Substitutions in an antibody Fv modelled against ribosomal protein L30

The target is 50S ribosomal protein L30 from Gemmatimonadota, with the sequence: MARNPVVGRQGPGHRAATIPAESEAKTLDVRQTRSSIGHPDTMRRTLRALGIRHHQQTVRVTNTESIRGMLYKVRHLIEVTPA

The starting Fv has these chains: VH: QVQLKESGPGILQPSQTLSLTCSFSGFSESDLEKGPSWIRQPSGKGLEWLAHIYVTDRESYNPSLKSRLKISKDTSNNQVFLKITSVDTADTATYYCVQGGMKYWGQGTSVTVSS VL: DIVLTQSPGSLAVSLGQRATISCRASESVLYDGVDYLHWYQQKPGQPPKLLIYRASTRASGIPDRFSGSGSRTDFTLTINPVEADDVATYYCQQDVNSHDTFGAGTKLEIK

The predicted pose of the binder on its target:
Amino acid sequence: MARNPVVGRQGPGHRAATIPAESEAKTLDVRQTRSSIGHPDTMRRTLRALGIRHHQQTVRVTNTESIRGMLYKVRHLIEVTPA
Amino acid sequence: QVQLKESGPGILQPSQTLSLTCSFSGFSESDLEKGPSWIRQPSGKGLEWLAHIYVTDRESYNPSLKSRLKISKDTSNNQVFLKITSVDTADTATYYCVQGGMKYWGQGTSVTVSS
Amino acid sequence: DIVLTQSPGSLAVSLGQRATISCRASESVLYDGVDYLHWYQQKPGQPPKLLIYRASTRASGIPDRFSGSGSRTDFTLTINPVEADDVATYYCQQDVNSHDTFGAGTKLEIK
């Protein structure tokens, strides 16, 4: 009897978040959807600076150029929606 | 070179509002991104975290004191503030401003709530 | 809130010997593969100084006779060998969530 290990298939890798332009929304809801394990420490620091301290936590931020730069750094670990 | 300096009233009366200011300079962008915090320490006792303000302007507070605390900042003047309403003698402590994820501490400002 | 319990409250150690200070958290401080437990040294009349961050990483300029170990809820600061300059109170602190907490402190003296 052949042993068939269960190979979990995740779909295609998570897509980078699309960050709405300032004209589309003045505030954004940001949620961490993927773990930072195995990623550069700069990404972990950015998530904490945004105030995200739990997986799946949502934080509300102002859609400024500075904040957009931070969101870009972690775009593969988060989900961004207009708030 | 980095600098942190707290200022406050020194002495105040029960029921008044304590207002503290922290002025800072010389920090790297990466340290400032972590945001400042306020910590206090009664003489001869331990450290108590009070509040933090994120670069996103989100605020977090010690839950046991939250109803009396307000943290705010003035980014253009490199200052952060703390207000504590309805003070009593239990609020007597040295108050510290910290930056860079508590890597940098000011020298503290002594506050006495006289009876 | 996560309660940090330090033990002992005080200890006296001979010069050149080992000092061991424990910090236990009421809940895990592990998040995303990192233990958010930190150690500070405070000498009389001075603000606290960061010694160890993220359980085991020495801060810049901290000699290697200071080391941290542990994970999740149980953490240890070790000072070996103890020198006269190490007379201080030592605090653990966590910032894993939005509500930072400190241990009550451990006073180290030379006997």
């Amino acid at each position: 009897m052949a042993r068939n290990p269960v190979v979990g298939r995740q779909g295609p890798g998570h897509r980078a978040a699309t960050i709405p332009a300032e004209s589309e929304a003045k505030t954004l809801d940001v949620r961490q959807t993927r773990s930072s394990i195995g990623h550069p420490d700069t990404m972990r620091r950015t998530l904490r600076a945004l105030g995200i301290r739990h997986h799946q936590q949502t934080v509300r931020v102002t859609n400024t150029e500075s904040i957009r730069g931070m969101l870009y750094k972690v775009r593969h670990l988060i989900e961004v929606t207009p708030a | 070179q980095v600098q942190l300096k707290e200022s406050g009233p020194g002495i105040l009366q029960p029921s008044q509002t304590l207002s503290l200011t922290c002025s800072f300079s010389g920090f790297s962008e990466s340290d400032l991104e972590k945001g400042p915090s306020w910590i206090r320490q009664p003489s001869g006792k331990g450290l108590e975290w009070l509040a933090h303000i994120y670069v996103t302007d989100r605020e977090s507070y010690n839950p046991s004191l939250k109803s009396r605390l307000k943290i705010s900042k003035d980014t253009s003047n490199n200052q952060v503030f703390l207000k504590i309403t309805s003070v009593d003698t239990a609020d007597t402590a040295t108050y510290y401003c910290v930056q860079g994820g508590m890597k940098y501490w000011g020298q503290g400002t002594s506050v006495t709530v006289s009876s | 809130d996560i309660v940090l319990t330090q033990s002992p409250g005080s200890l006296a150690v001979s010069l050149g010997q080992r000092a061991t200070i424990s910090c236990r958290a009421s809940e895990s401080v592990l998040y995303d593969g990192v233990d958010y437990l930190h150690w500070y040294q405070q000498k009389p009349g001075q603000p606290p100084k960061l010694l160890i961050y993220r359980a085991s990483t020495r801060a810049s300029g901290i000699p290697d006779r200071f080391s941290g170990s542990g994970s999740r809820t149980d953490f240890t600061l070790t000072i070996n060998p103890v020198e006269a300059d190490d007379v201080a109170t030592y605090y653990c602190q966590q910032d894993v969530n939005s509500h930072d907490t400190f241990g009550a402190g451990t006073k180290l003296e030379i006997k």

Heavy- and light-chain residues carry the prefixes H: and L:, target residues carry none, and numbering is sequential along each chain. All structures and effects on binding are computed predictions, not measurements.

The Fv straddles a target helix bearing D41, R44, R45, R48 and A49 and the following loop, from G51 to H55. The light chain meets the charged residues and reaches Q32, S35 and S36, while the heavy chain covers a less polar patch around A49, L50, V61 and M70. Each round modifies the parent, the best design so far.

1. The pair H:S30E and L:Y31F is predicted to outperform the parent. In CDR-H1, glutamate gives a previously unengaged position a salt bridge to R45. In CDR-L1, phenylalanine keeps the ring against R53, H54 and H55 but gives up the tyrosine's hydrogen bonds, and the CDR-L3 backbone loses its bonds to R53. The new charge pair may outweigh these losses, though neither change is isolated. Both are carried forward.

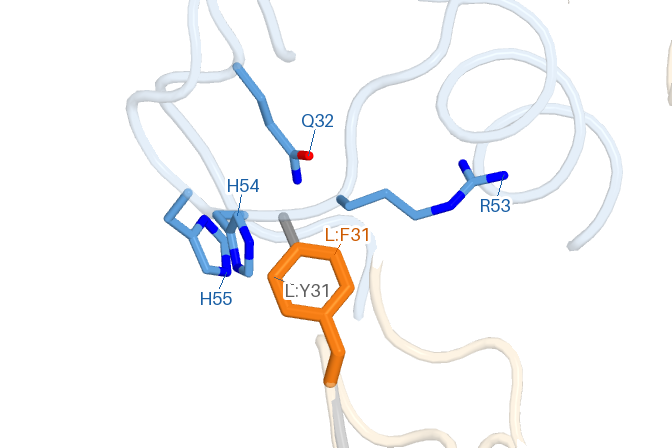
L:Y31F beside Q32, R53, H54 and H55, with the old side chain gray, the new one orange and target residues blue. The close-ups each come from a single predicted structure, whose polar contacts are dashed; the text follows the consensus of the predictions, so the two can differ.

2. With H:Y54D and L:Y36Q, predicted affinity declines sharply. The parent's tyrosines rest against G51 and R53 (from CDR-H2) and R48 (from CDR-L1). The variant cannot be placed reliably, so its contacts are unknown, but smaller polar groups plausibly fail to replace the broad surface of the rings.

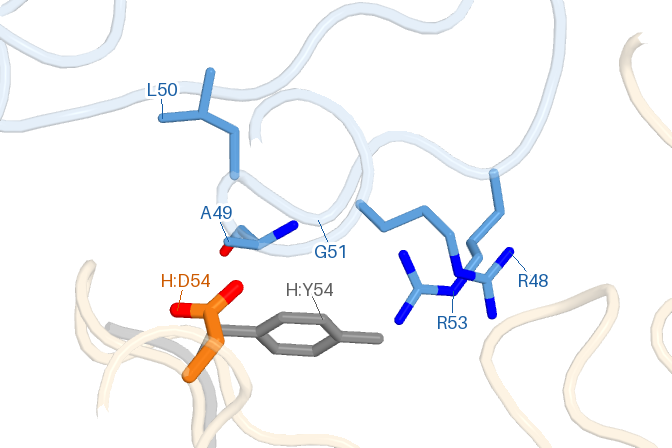
H:Y54D, laid onto the parent's pose, near R48, G51 and R53.

3. Carrying H:R58K and L:N97K, the binder is expected to interact far more weakly than the parent. The CDR-H2 lysine preserves arginine's hydrogen bond to the G51 backbone. In CDR-L3, where asparagine only grazed R53 and H54, the lysine's backbone bonds to R53, and the pose shifts. Added positive charge beside that arginine may be unfavorable.

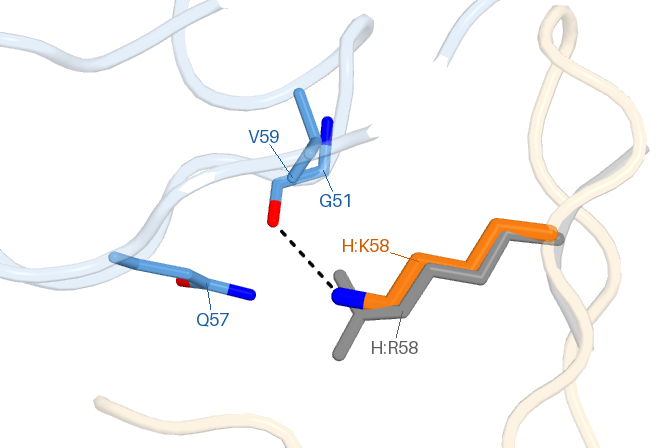
H:R58K with G51, Q57 and V59.

4. H:Y54R with L:D95T falls far short of the parent in the model. No dependable pose emerges. The pair removes both the ring lying on G51 and R53 and the CDR-L3 carboxylate paired with R48, probably making the binder too positive for this arginine-rich surface.

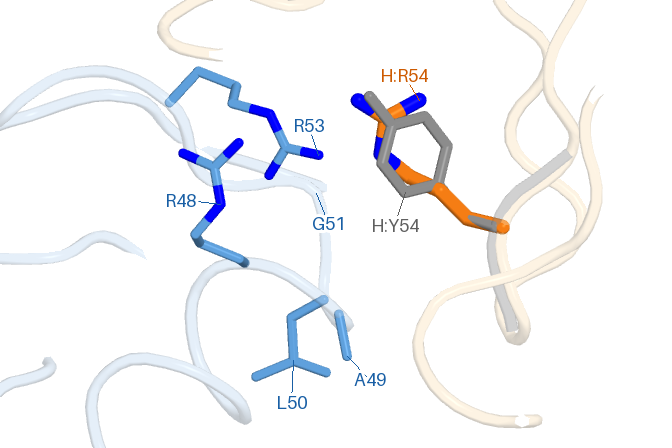
H:Y54R, laid onto the parent's pose, near R48, G51 and R53.

5. For L:D32S and L:R54W, the prediction is a large loss of affinity. In the parent, L:D32 hydrogen-bonds to Q32, S35, S36 and H55, and L:R54 in CDR-L2 forms a salt bridge with D41. Serine is shorter and uncharged, and tryptophan cannot form that bridge. The variant's placement is uncertain, and either loss could be responsible.

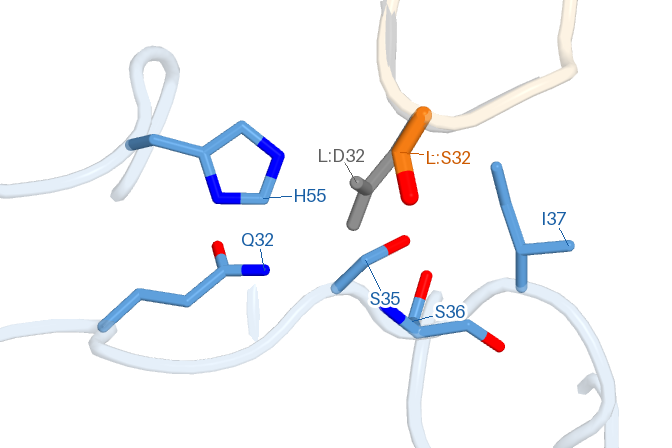
L:D32S, laid onto the parent's pose, near Q32, S35, S36 and H55.

6. With H:E33M alone, the modelled interaction is stronger than the parent's. This CDR-H1 glutamate had come to sit only loosely by A49, M70 and K73, whereas methionine packs against A49 and M70. A flexible nonpolar chain likely suits these helical residues better than a carboxylate, which is costly to strip of water. The substitution is retained.

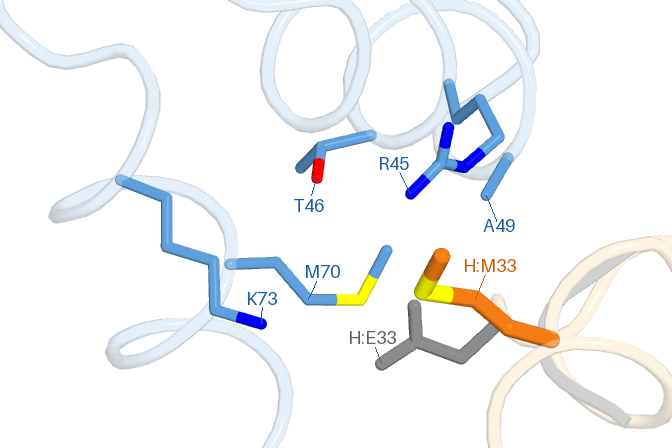
H:E33M with A49, M70 and K73.

7. Together, L:F31W and L:D95G are predicted to perform much worse than the parent. The larger ring extends to R44, L47 and R48 but leaves H55, to which L:D32 also loses its hydrogen bond. Glycine keeps the backbone bond to R48 but forfeits the salt bridge. The extra contacts apparently do not compensate for the lost charge pair or the rearrangement.

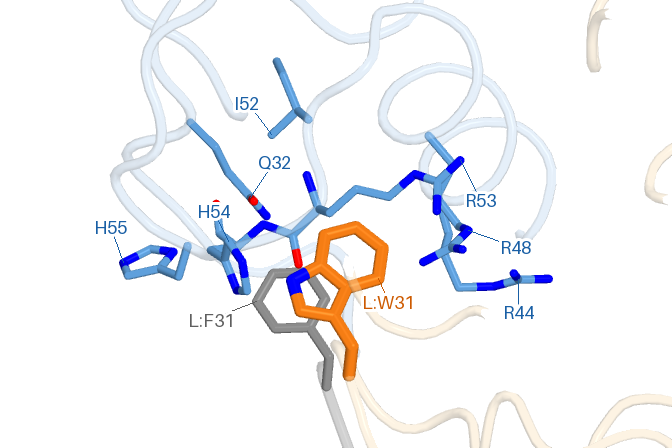
L:F31W among R44, R48, R53, H54 and H55.

8. H:T56N and L:R54K bring a steep decline in computed affinity. Asparagine maintains the CDR-H2 packing on L50 and V61 and adds a hydrogen bond to the L50 backbone, while H:R58 loses its bond to G51. Lysine no longer pairs with D41 yet remains near R44. Keeping the repulsion without the attraction is a plausible cause, though not a separately tested one.

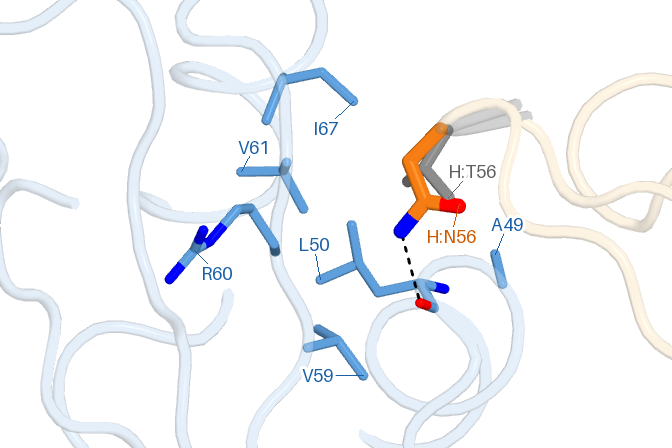
H:T56N with L50, V59 and V61.

9. Carrying L:N97H, the binder is predicted to hold the target about as well as the parent does. Where asparagine brushed R53, histidine packs against H54 and makes backbone hydrogen bonds with R53, which also gains H:Y54, L:D95 and L:D100 as partners. These contacts do not explain the unchanged outcome, and the parent stays.

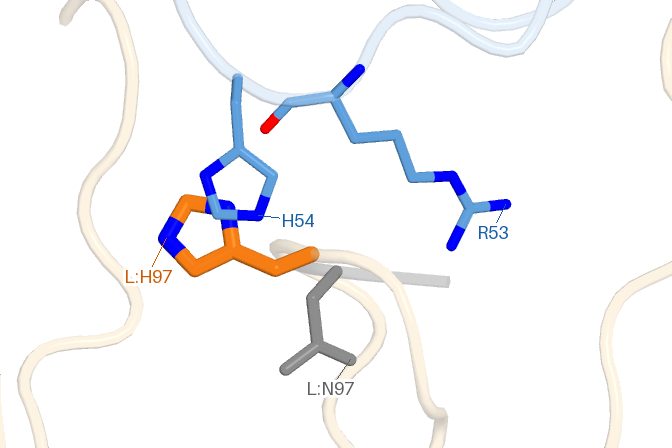
L:N97H with R53 and H54.

10. The combination of H:R58V and L:V34E underperforms the parent in the prediction. Valine cannot hydrogen-bond to the G51 backbone and only skims R60. The CDR-L1 glutamate keeps the packing on R44 and adds a salt bridge to it. That pairing looks suitable, but seemingly does not offset the costs of the two changes.

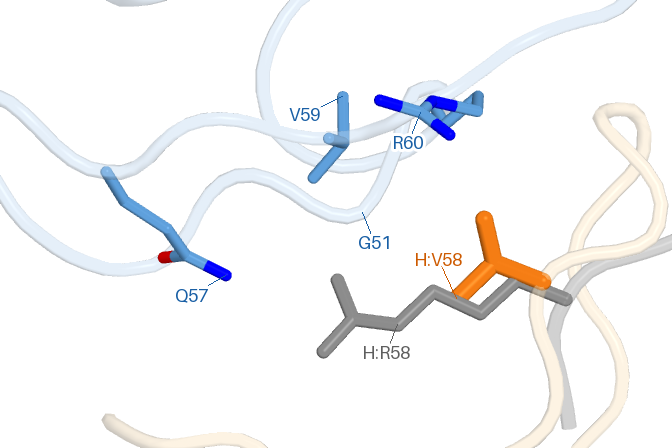
H:R58V with G51, V59 and R60.

11. With L:F31Q and L:V34D, expected affinity drops far below the parent's. Glutamine hydrogen-bonds to R48 and the R53 backbone but abandons H54 and H55. Aspartate trades packing on R44 for a salt bridge, and L:D32 loses its hold on S35 and the S36 backbone. The ring may help to seat CDR-L1 as a whole.

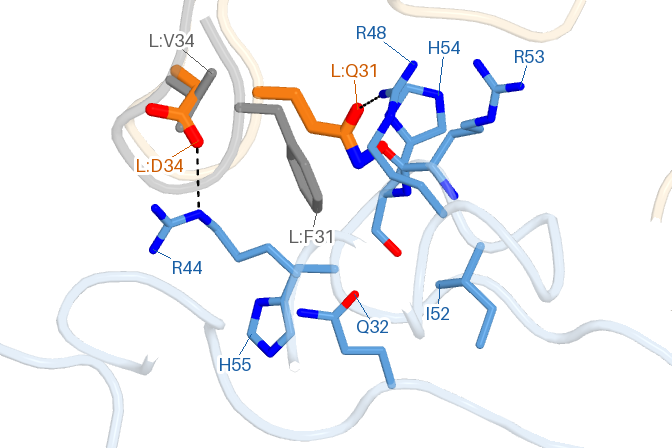
L:F31Q and L:V34D among R44, R48, R53, H54 and H55.

12. Bearing only H:R58K, the binder forms a modelled interaction that roughly matches the parent's. The hydrogen bond to the G51 backbone survives, so either long, basic donor seems adequate. This points to L:N97K, alone or in combination, as the liability in round 3. The parent keeps its arginine.

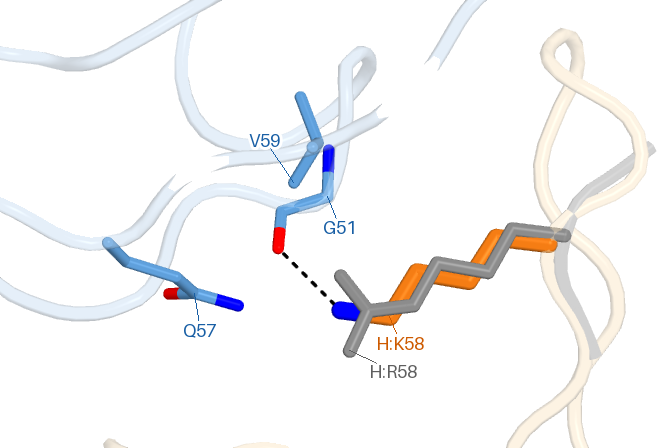
H:R58K with G51, Q57 and V59.

13. H:R58Y is predicted to fare worse than the parent. Tyrosine finds no lasting contact, and the bond to G51 disappears, although H:Y54 gains one to R53. With the lysine and valine variants, this suggests that the position needs a flexible donor able to reach the target backbone.

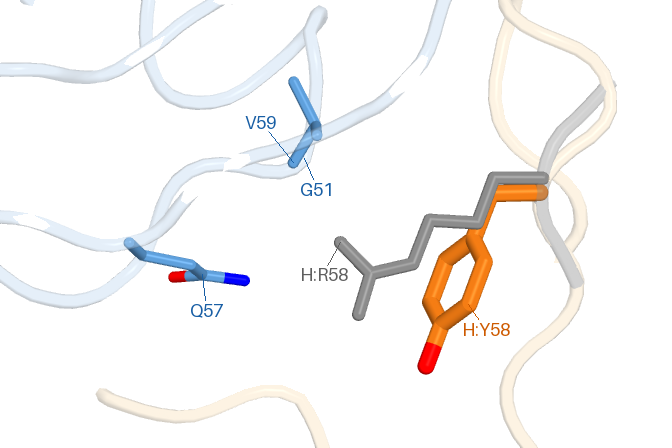
H:R58Y with G51, Q57 and V59.

14. For H:Y54S and L:G33V, computed affinity is greatly reduced. Serine gives up the packing on G51 and R53 and scarcely reaches A49, while H:M33 loses M70 and H:R58 loses G51. In CDR-L1, valine packs against I37 and R44, where glycine merely approached I37. The heavy chain appears to loosen without its ring, although replacing the glycine could also strain CDR-L1.

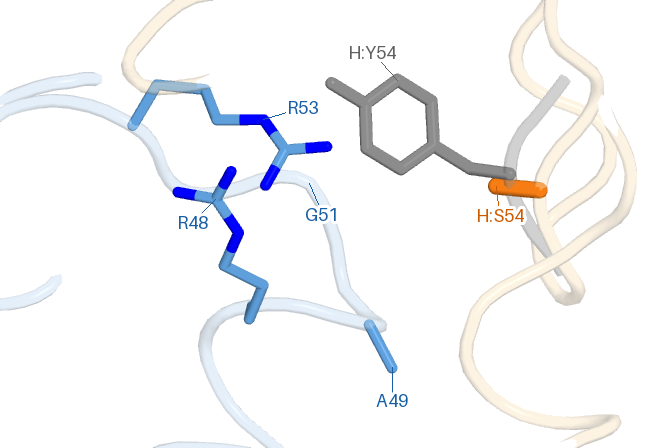
H:Y54S with A49, G51 and R53.

15. Carrying L:L30Y and L:N97H, the binder is predicted to engage the target more strongly than the parent. Histidine again bonds with R53 and packs on H54. The CDR-L1 tyrosine only lightly meets I37, where leucine had no stable contact, but L:D32 gains packing on S36 and a backbone bond to R44 while releasing H55. Since histidine alone made little difference, the tyrosine appears to contribute, perhaps by adjusting the loop or by acting with it. Both are kept.

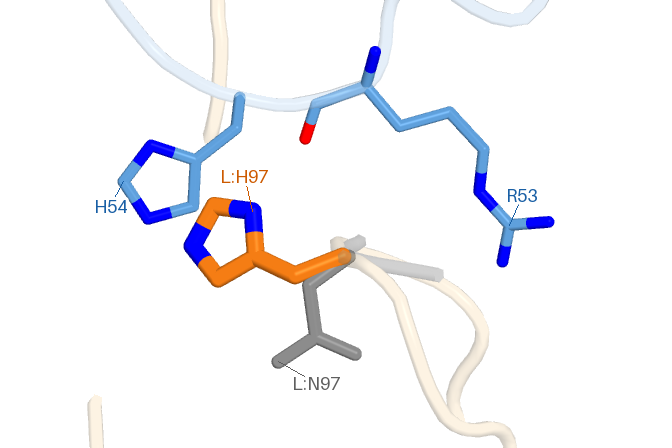
L:N97H with R53 and H54.

16. L:D95E leaves predicted affinity about level with the parent's. The backbone bonds to R48 and R53 persist, while the longer side chain moves its salt bridge from R48 to R53. Either arginine seems an acceptable partner for the carboxylate, and the aspartate remains.

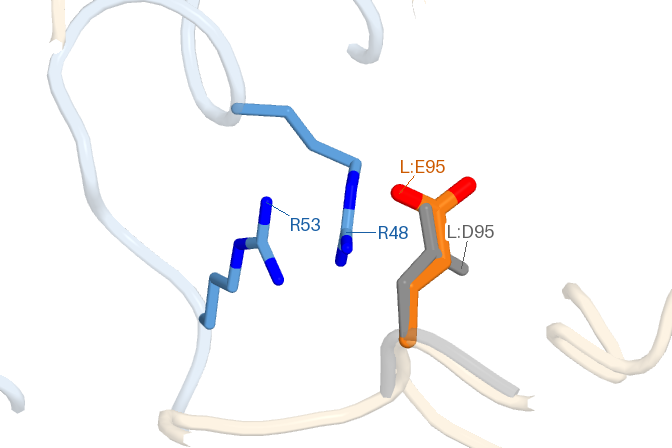
L:D95E with R48 and R53.

The best design is that of round 15, combining H:S30E, H:E33M, L:L30Y, L:Y31F and L:N97H. Its interface is modelled with confidence, and it is predicted to bind far better than the starting Fv.

Its chains are: VH: QVQLKESGPGILQPSQTLSLTCSFSGFSEEDLMKGPSWIRQPSGKGLEWLAHIYVTDRESYNPSLKSRLKISKDTSNNQVFLKITSVDTADTATYYCVQGGMKYWGQGTSVTVSS VL: DIVLTQSPGSLAVSLGQRATISCRASESVYFDGVDYLHWYQQKPGQPPKLLIYRASTRASGIPDRFSGSGSRTDFTLTINPVEADDVATYYCQQDVHSHDTFGAGTKLEIK

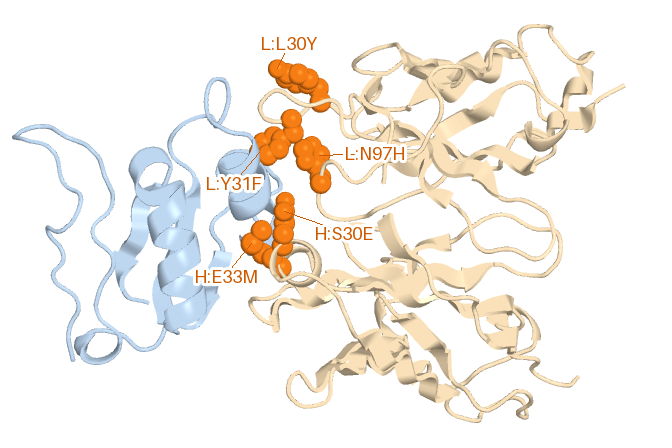
The final complex, with the target pale blue, the binder pale orange and side chains that differ from the start as orange spheres.

The predictions favor a binder that meets the target's arginines with acids: H:E30 at R45, aspartate or glutamate at L:95 for R48 or R53, and L:D100 at R53. They favor nonpolar packing on A49 and M70, best supported for H:M33, and a long basic donor at H:58 for the G51 backbone. The best design also holds aromatic rings at H:54, L:31 and L:36 against R48 and the G51–H55 loop, L:D32 at Q32, S35 and S36, and L:R54 opposite D41, although these were only altered in pairs. L:Y30 with L:H97 adds a further predicted gain.

The same predictions argue against shrinking those rings, placing positive charge beside R53, neutralizing L:95 or giving up the D41 salt bridge. New contacts alone are a poor guide, since several variants gain them while losing established ones and are predicted to bind more weakly.